The target is a TfoX N-terminal domain-containing protein from Bacteroidota.

Target sequence: MAYDEDLEKRLDAALNVFQKSISNYLSKKKMFGGLAIMYKGKMTVGIVKNDLMVRVVEGKMKDILKMDSVRPMDFTNRPLKEFIYVSSDGFKTEEELQNWIELGIEHAQNKLKQ

Starting antibody Fv, numbered sequentially along each chain: VH: QVQLQESGPGLVKPSETLSLTCTVSGFPVFLQRWHWVRQAPGKGLEWLGVIDTSSSSEYNTPFTSRLTISVDTSKNQFSLKLSSVTAADTAVYYCARKRIVYGLHWGQGTLVTVSS VL: EIVLTQSPDFQSVTPKEKVTITCRASQSVIDSLHWYQQKPDQSPKLLIKHATTLQSGIPSRFSGSGSGTDFTLTINSLEAEDAATYYCQQGLDDTLTFGQGTKLEIK

This is the structural model for those sequences.
């Protein structure tokens, strides 16, 4: 197992409380090393090891990266402009986890307008 | 625990600008979309507009020429300015946070009276 | 533009009675319909989210039902403290639409 299965259960539970106008278009995509949640085919959030991976609109990245539990995703030593990792200290509560999922959905909705 | 508190003058003269501020506690203002709603005495609820710090604001059609919503991330506040007010703008003004997960989280509301 | 129409506008009720309030949307909002209670001089208070889900701390005598365009708020055994105005609200998109309100008074 390459990702936290207890976090997957928490994520599944959080997605179930979203209104059907959102949840009807969510799907789960398992990948080597992780899990991603797709909204109308666009990645929103995911799990990589013990961290939450979140896609965030570029305009919010500067302020979000100031948060203690957040770090940029930089596979090649160059940060990706719209991806972050959130450590478990950043989603201790279900409300915090829901907030991150909403940001990922916002990104997907924004991409769909383009 | 997220809390919203409206503040500003309770009395505004006709033709002047109504200005209100919503102070947000317990949550960063830049992470969510923020709304203003009002309720004239004896009337129903009227949506005024929304702001997202990463994108432009959107206003209800009757207000597009008079309404400005803005955000101050350093003070964790967002604000309303409604220009050229008349007695018809007398109302209780609410700030609110909309969540995809559930309905609105409302402030306490503040009465603004437009009178000479 | 989504329009929400509540019925009735006003109802005078006796304690312990069952009260039903309806909200009709001009087009489907799926389950994105919320119910609020507003007492005089107070902000609206969330009762029911997503058409059927009771908000934490709300008495179980309140329930919601429906989906699509037709929604109902039910108070199974009315108490005197339930005298208030009730609003439905759709949250399907980034705009907000409210029903016109239903005022409940105690006989």
């Amino acid at each position: 197992m390459a990702y936290d299965e207890d976090l997957e259960k928490r994520l599944d539970a959080a997605l179930n409380v979203f209104q059907k106008s959102i949840s009807n278009y969510l799907s789960k995509k398992k990948m080597f090393g992780g899990l991603a949640i797709m909204y109308k085919g666009k990645m929103t959030v995911g799990i990589v090891k013990n961290d939450l991976m979140v896609r965030v609109v570029e305009g919010k990245m500067k302020d979000i990266l100031k948060m203690d539990s957040v770090r940029p995703m930089d596979f090649t030593n160059r940060p990706l402009k719209e991806f972050i990792y959130v450590s478990s200290d950043g989603f201790k509560t279900e409300e915090e986890l829901q907030n991150w999922i909403e940001l990922g959905i916002e990104h997907a909705q924004n991409k769909l307008k383009q | 625990q997220v809390q919203l508190q409206e503040s500003g003058p309770g009395l505004v003269k006709p033709s002047e600008t109504l200005s209100l501020t919503c102070t947000v506690s317990g949550f960063p203002v830049f992470l969510q979309r923020w709304h203003w709603v009002r309720q004239a005495p004896g009337k129903g609820l009227e949506w005024l507009g929304v702001i997202d710090t990463s994108s432009s604001s959107e206003y209800n059609t009757p207000f597009t020429s008079r309404l400005t919503i803005s955000v101050d991330t350093s003070k964790n506040q967002f604000s309303l300015k409604l220009s050229s007010v008349t007695a018809a703008d007398t109302a209780v003004y609410y700030c609110a946070r909309k969540r995809i997960v559930y309905g609105l989280h409302w402030g306490q509301g503040t009465l603004v009276t437009v009178s000479s | 533009e989504i329009v929400l129409t509540q019925s009735p506008d006003f109802q005078s009720v006796t304690p312990k009675e069952k009260v039903t309030i309806t909200c009709r949307a001009s087009q489907s909002v799926i389950d994105s319909l919320h119910w609020y209670q507003q007492k005089p001089d107070q902000s609206p208070k969330l009762l029911i989210k997503h058409a059927t889900t009771l908000q934490s701390g709300i008495p179980s005598r309140f329930s919601g039902s429906g989906s699509g365009t037709d929604f109902t708020l039910t108070i199974n055994s009315l108490e005197a403290e339930d005298a208030a105005t009730y609003y439905c609200q759709q949250g399907l998109d980034d705009t907000l639409t409210f029903g016109q309100g239903t005022k409940l008074e105690i006989k």

Every structure and binding outcome here is a prediction, and nothing was measured.

## Mutant 1: CDR-H1 and CDR-L1

VH L31->M / VH R33->Y / VL D31->N is predicted to weaken binding severely, so the starting design remains the baseline. In that design, VH L31 rests against target I64 and L103, VH R33 grazes target E106, and VL D31 hydrogen-bonds to the backbone of target K20. The mutant cannot be placed reliably on the target, leaving no new contacts to show which substitution is responsible.

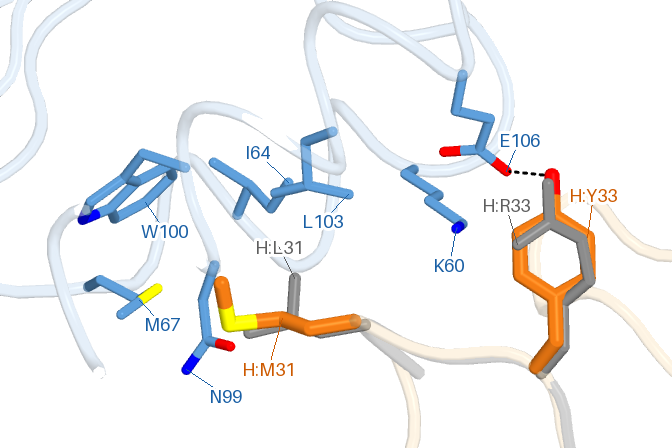
VH L31->M / VH R33->Y, with old side chains in gray, new ones in orange, and target residues including I64, L103 and E106 in blue. The close-ups each come from a single predicted structure, whose polar contacts are dashed; the text goes by what most predictions agree on, which may be fewer bonds.

## Mutant 2: VH position 33

With VH R33->Y alone, computed binding goes down. The tyrosine, in CDR-H1, lies against target E106 and hydrogen-bonds to it, where the arginine only brushed it. Elsewhere, VH Y102 gains contact with target Q98, but VH I100 loses target I22. That lost hydrophobic contact, or the removal of a positive charge near a glutamate, may outweigh the new bond. The baseline keeps arginine.

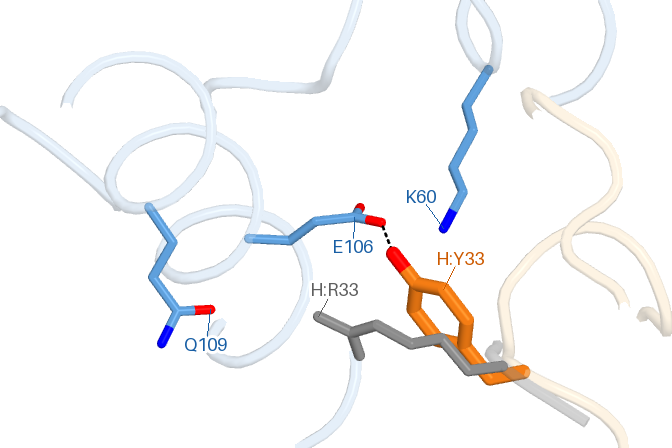
VH R33->Y beside target K60, E106 and Q109.

## Mutant 3: VH position 31

VH L31->F, in CDR-H1, is predicted to strengthen binding and becomes the baseline. Leucine touched target I64 and L103, whereas phenylalanine sits against target N99, W100 and L103. Its neighbor VH Q32 also gains a hydrogen bond to target N99. The broad aromatic ring probably covers this partly hydrophobic helix face better than leucine does.

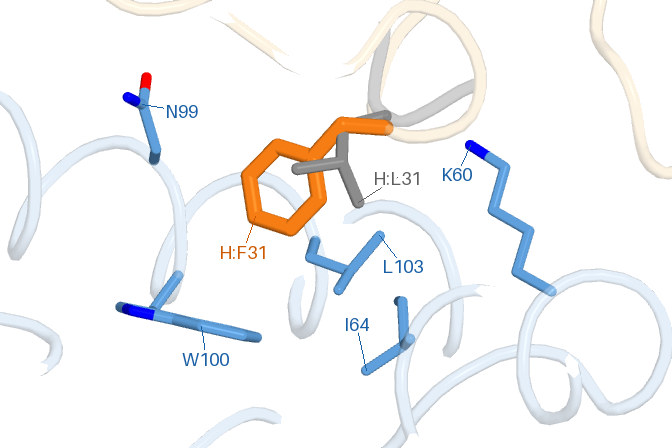
VH L31->F among target I64, N99, W100 and L103.

## Mutant 4: CDR-H3 and CDR-L2

For VH R99->T / VH I100->L / VL T52->Y, computed binding goes up, and all three substitutions are carried forward. VH R99 formed salt bridges with target E95 and E102 and a hydrogen bond with target N99, while threonine only skims E102. At VH 100, leucine keeps isoleucine's contacts with target F18, E102 and I105, adds target I22 and Q19, and makes a backbone-to-backbone hydrogen bond with the latter. VL Y52 hydrogen-bonds to target K20, where threonine had no lasting partner.

These gains seem to outweigh the lost salt bridges, even though VH V101 also leaves target E102 and VL H50 loses its bond to the backbone of target V17. No single substitution can be given the credit.

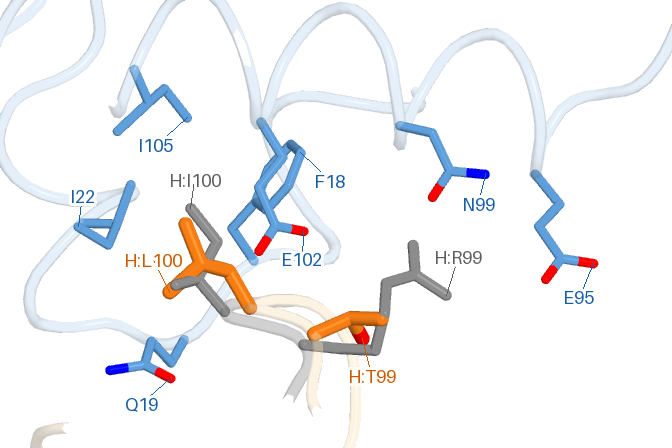
VH R99->T / VH I100->L with target F18, Q19, I22, E95 and E102.

## Mutant 5: VH position 54

VH S54->D, in CDR-H2, lowers computed binding and is dropped. Serine touched target K60 and hydrogen-bonded to target E106. Aspartate does neither and puts a negative charge near that glutamate, so repulsion may add to the cost.

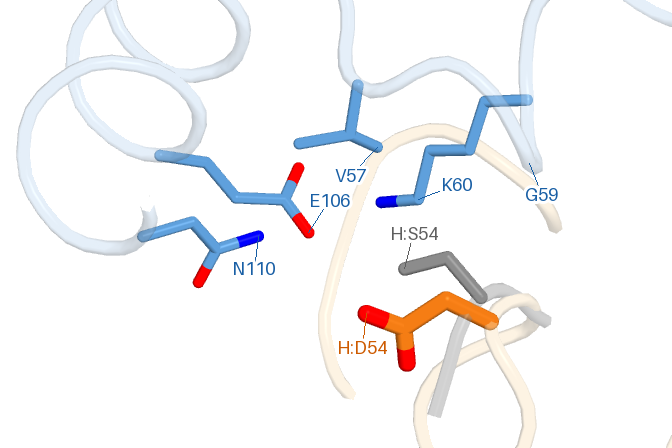
VH S54->D near target G59, K60 and E106.

## Mutant 6: VH position 31

With VH F31->D, computed binding goes down sharply. In the baseline, the ring lies against target M67, N99, W100 and L103, of which aspartate reaches only L103. A short, charged side chain is costly to remove from water and probably suits this largely nonpolar patch poorly. Phenylalanine stays.

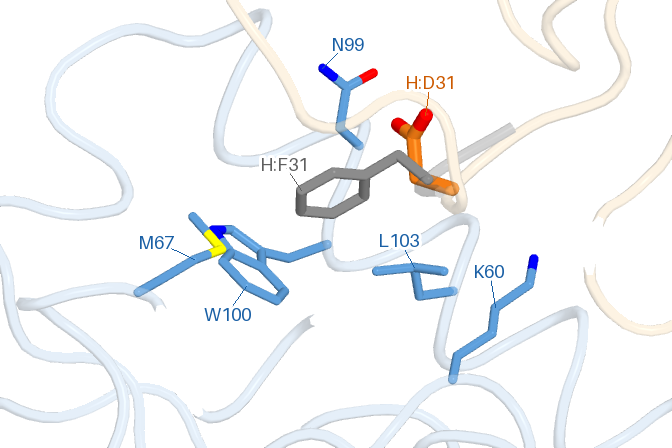
VH F31->D facing target M67, N99, W100 and L103.

## Mutant 7: VH position 101

VH V101->L, in CDR-H3, is predicted to weaken binding, so the baseline keeps valine. Both side chains touch target V17, F18 and Q98, but in the mutant VH L100 loses its backbone hydrogen bond with target Q19. The longer side chain may nudge the loop out of position without finding a new partner.

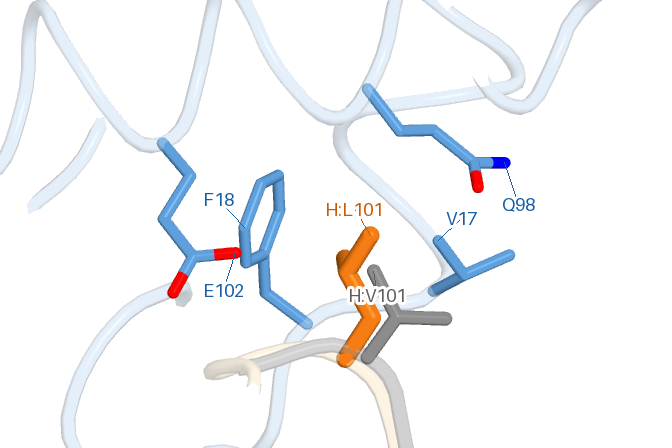
VH V101->L beside target V17, F18, Q98 and E102.

## Mutant 8: VH position 100

After VH L100->D, computed binding goes down, and the baseline is unchanged. The backbone hydrogen bonds to target Q19 and E102 survive, as does contact with target F18 and I22. However, aspartate gives up leucine's packing against target Q19, E102 and I105 and brings a like charge close to that glutamate. The loss therefore seems to come from side-chain chemistry.

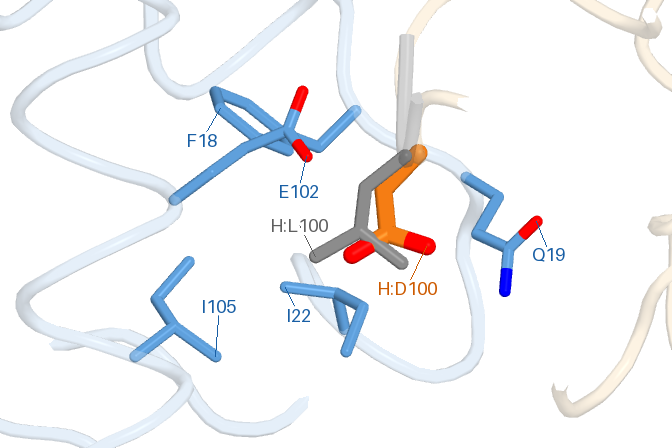
VH L100->D among target F18, Q19, I22, E102 and I105.

## Mutant 9: CDR-H1, CDR-L1 and CDR-L3

VH F30->N / VL I30->H / VL L92->T is predicted to weaken binding greatly and is discarded. VH F30 covered target D63, I64 and M67, with its backbone bonded to target K60; asparagine offers only a hydrogen bond to target D63. VL I30 rested on target S21 and VL L92 grazed target Q19 and S21, but neither replacement holds a contact.

The antibody also shifts, moving VH F31 off target M67, N99 and W100 and onto target K60 and I64. Losing hydrophobic support on both chains may allow this slide, though the substitutions' effects cannot be separated.

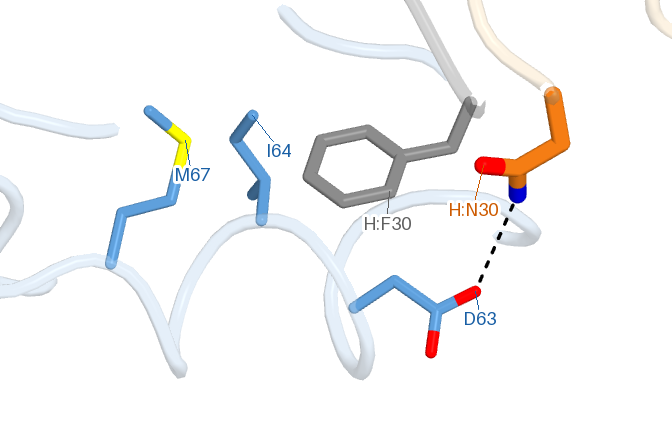
VH F30->N next to target D63, I64 and M67.

## Mutant 10: VH position 101

With VH V101->F, computed binding goes up, giving a new baseline. Phenylalanine keeps valine's contacts with target V17, F18 and Q98 and extends to target E95 and N99. VH Q32 settles against target E102, while VH L100 lets go of target I105. Since leucine fared worse than valine here, added bulk alone is an unlikely explanation. The ring probably helps by reaching new surface while preserving the neighboring backbone bond to target Q19.

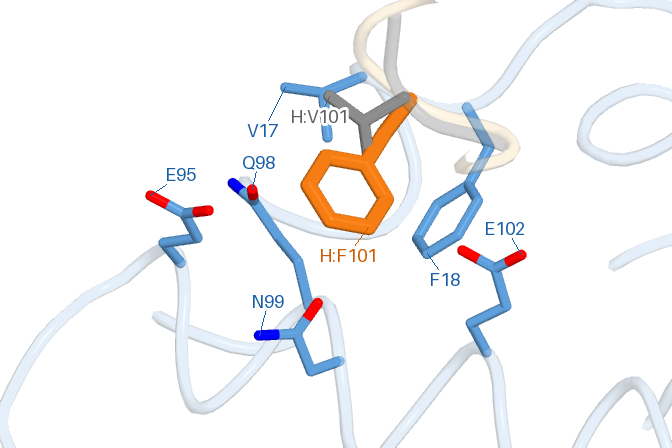
VH V101->F with target V17, F18, E95, Q98 and N99.

## Mutant 11: CDR-H2 and CDR-H3

VH S54->D / VH E58->S / VH Y102->L is predicted to weaken binding and is not kept. None of the replaced residues consistently touches the target in the current baseline, and among the new ones only VH L102 brushes target E95. VH Q32 loses a hydrogen bond to target E102, which suggests an indirect effect, but contacts at the substituted positions do not explain the result.

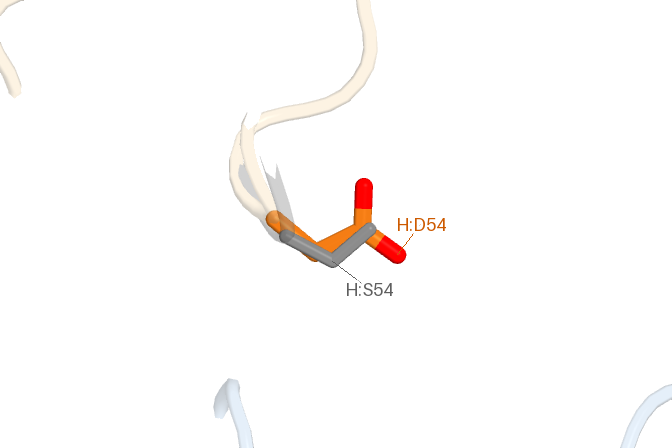
VH S54->D, with no target residue near enough to be drawn.

## Mutant 12: CDR-H1 and CDR-H3

For VH F27->A / VH F30->Y / VH L100->I, computed binding goes down steeply, and the baseline stands. Alanine loses the contact VH F27 made with target N99. Tyrosine at VH 30 still covers target D63, I64 and M67 but lacks the backbone bond to target K60. Isoleucine at VH 100 holds target E102 while losing target F18, I22 and the bond with Q19.

Although VH D52 gains contact with target K60, VH F31 leaves target M67 and VH F101 leaves target E95 and N99. The damage is widespread and cannot be assigned to one substitution.

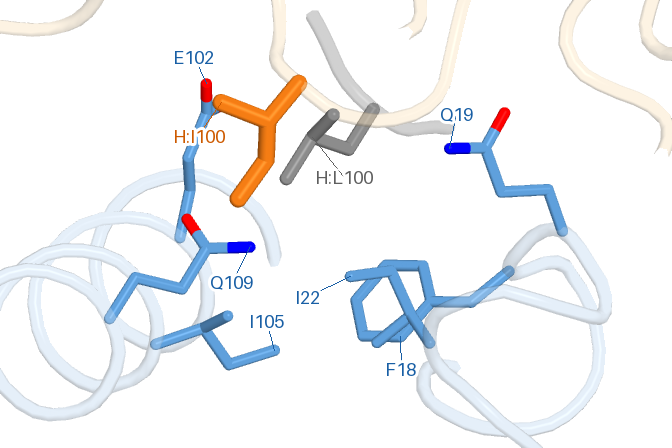
VH L100->I near target F18, Q19, I22, E102, I105 and Q109.

## Mutant 13: CDR-H1, CDR-H3 and CDR-L2

VH F27->K / VH L100->I / VL Y52->F brings a large fall in computed binding and is set aside. Where VH F27 leaned on target N99, lysine hydrogen-bonds to it and forms a salt bridge with target E95. VL F52 loses tyrosine's light touch on target K20. VH I100 gains target I105 but again lacks target I22 and the backbone bond with Q19, and VH F101 again leaves target E95 and N99.

Isoleucine branches next to the backbone and may shape this loop less favorably than leucine, although no mutant tests that exchange alone.

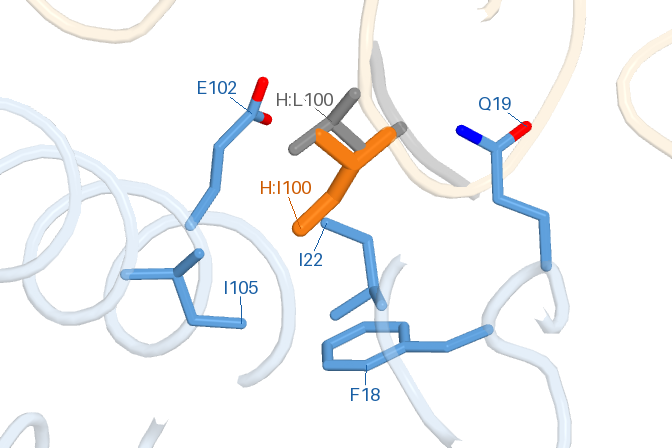
VH L100->I beside target F18, Q19, I22, E102 and I105.

## Mutant 14: CDR-H3, CDR-L1 and CDR-L2

VH L100->S / VL D31->T / VL Y52->Q is predicted to weaken binding drastically, so the baseline is retained. There, VH L100 nestles against target F18, I22 and E102, VL D31 bonds to the backbone of target K20, and VL Y52 grazes the same lysine. The mutant yields no dependable bound arrangement. Shrinking a hydrophobic anchor while altering both partners of that lysine is a plausible cause, but there are no new contacts to confirm it.

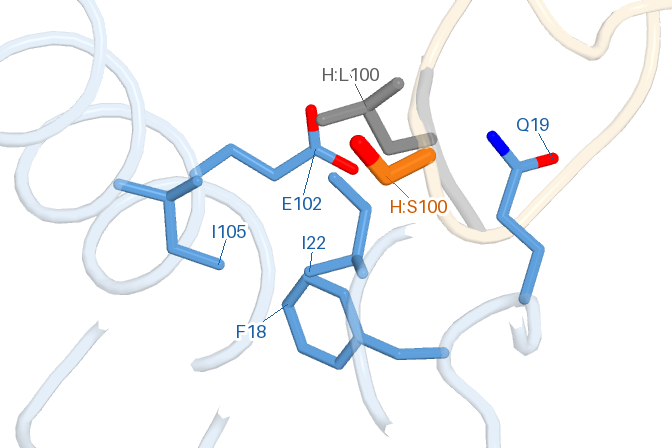
VH L100->S with target F18, Q19, I22, E102 and I105.

## Mutant 15: VH position 27

VH F27->S, in CDR-H1, leaves computed binding essentially unchanged, and the baseline keeps phenylalanine. Serine only just reaches target N99, on which the ring rested. Contacts also lapse between VH F31 and target M67, VH Q32 and target E102, and VH F101 and target N99. These losses carry no evident cost, suggesting that the ring at VH 27 contributes little.

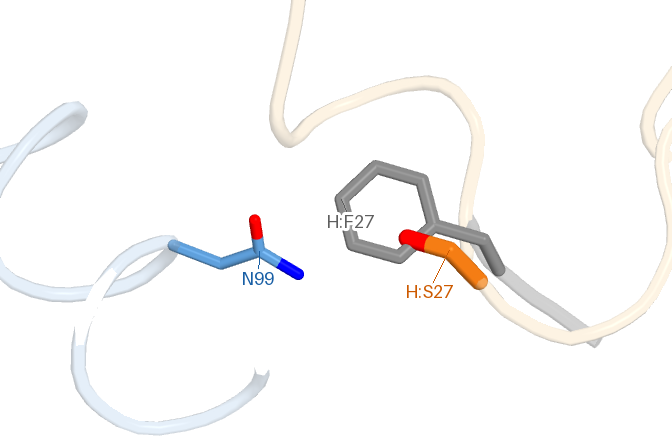
VH F27->S beside target N99.

## The resulting design

The best design is mutant 10, which carries VH L31->F / VH R99->T / VH I100->L / VH V101->F / VL T52->Y. It is predicted to bind far more strongly than the starting antibody, and its interface is modelled with confidence.

Final sequence: VH: QVQLQESGPGLVKPSETLSLTCTVSGFPVFFQRWHWVRQAPGKGLEWLGVIDTSSSSEYNTPFTSRLTISVDTSKNQFSLKLSSVTAADTAVYYCARKTLFYGLHWGQGTLVTVSS VL: EIVLTQSPDFQSVTPKEKVTITCRASQSVIDSLHWYQQKPDQSPKLLIKHAYTLQSGIPSRFSGSGSGTDFTLTINSLEAEDAATYYCQQGLDDTLTFGQGTKLEIK

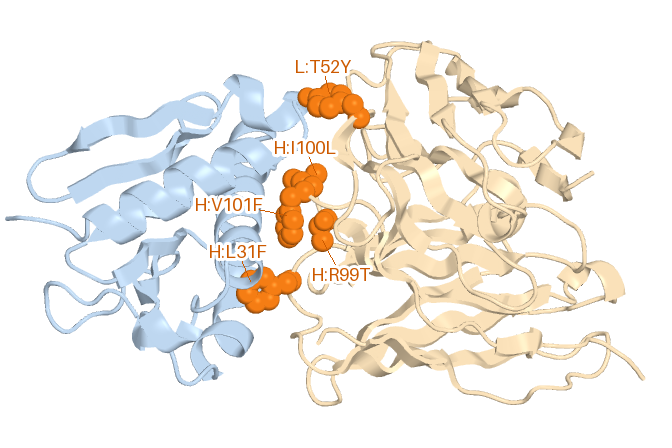
The whole final complex, with the target in pale blue, the antibody in pale orange, and side chains that differ from the start as orange spheres.

## What this target wants from a binder

The predictions favor large hydrophobic side chains in CDR-H1 and CDR-H3. The clearest evidence is for phenylalanine at VH 31, against target M67, N99, W100 and L103, and at VH 101, spanning target V17, F18, E95, Q98 and N99. Leucine is favored at VH 100, where it meets target F18 and I22 while its backbone bonds to target Q19 and E102. Phenylalanine also appears to suit VH 30, over target D63, I64 and M67, though it is only replaced alongside other substitutions.

Polar contacts surround this core in the model. VH Q32 bonds to target N99 and E102, VH R97 pairs with target E95, and VL D31, S32 and H50 bond to target K20, Q19 and V17, respectively. VH 27 tolerates a small polar residue.

The predictions argue against aspartate at VH 31, 54 or 100, where it meets nonpolar surface or target glutamates. They also disfavor tyrosine at VH 33, leucine at VH 101 and, less certainly, isoleucine at VH 100. Overall, they favor preserving the hydrophobic fit and the CDR-H3 backbone bonds over adding an isolated hydrogen bond or salt bridge.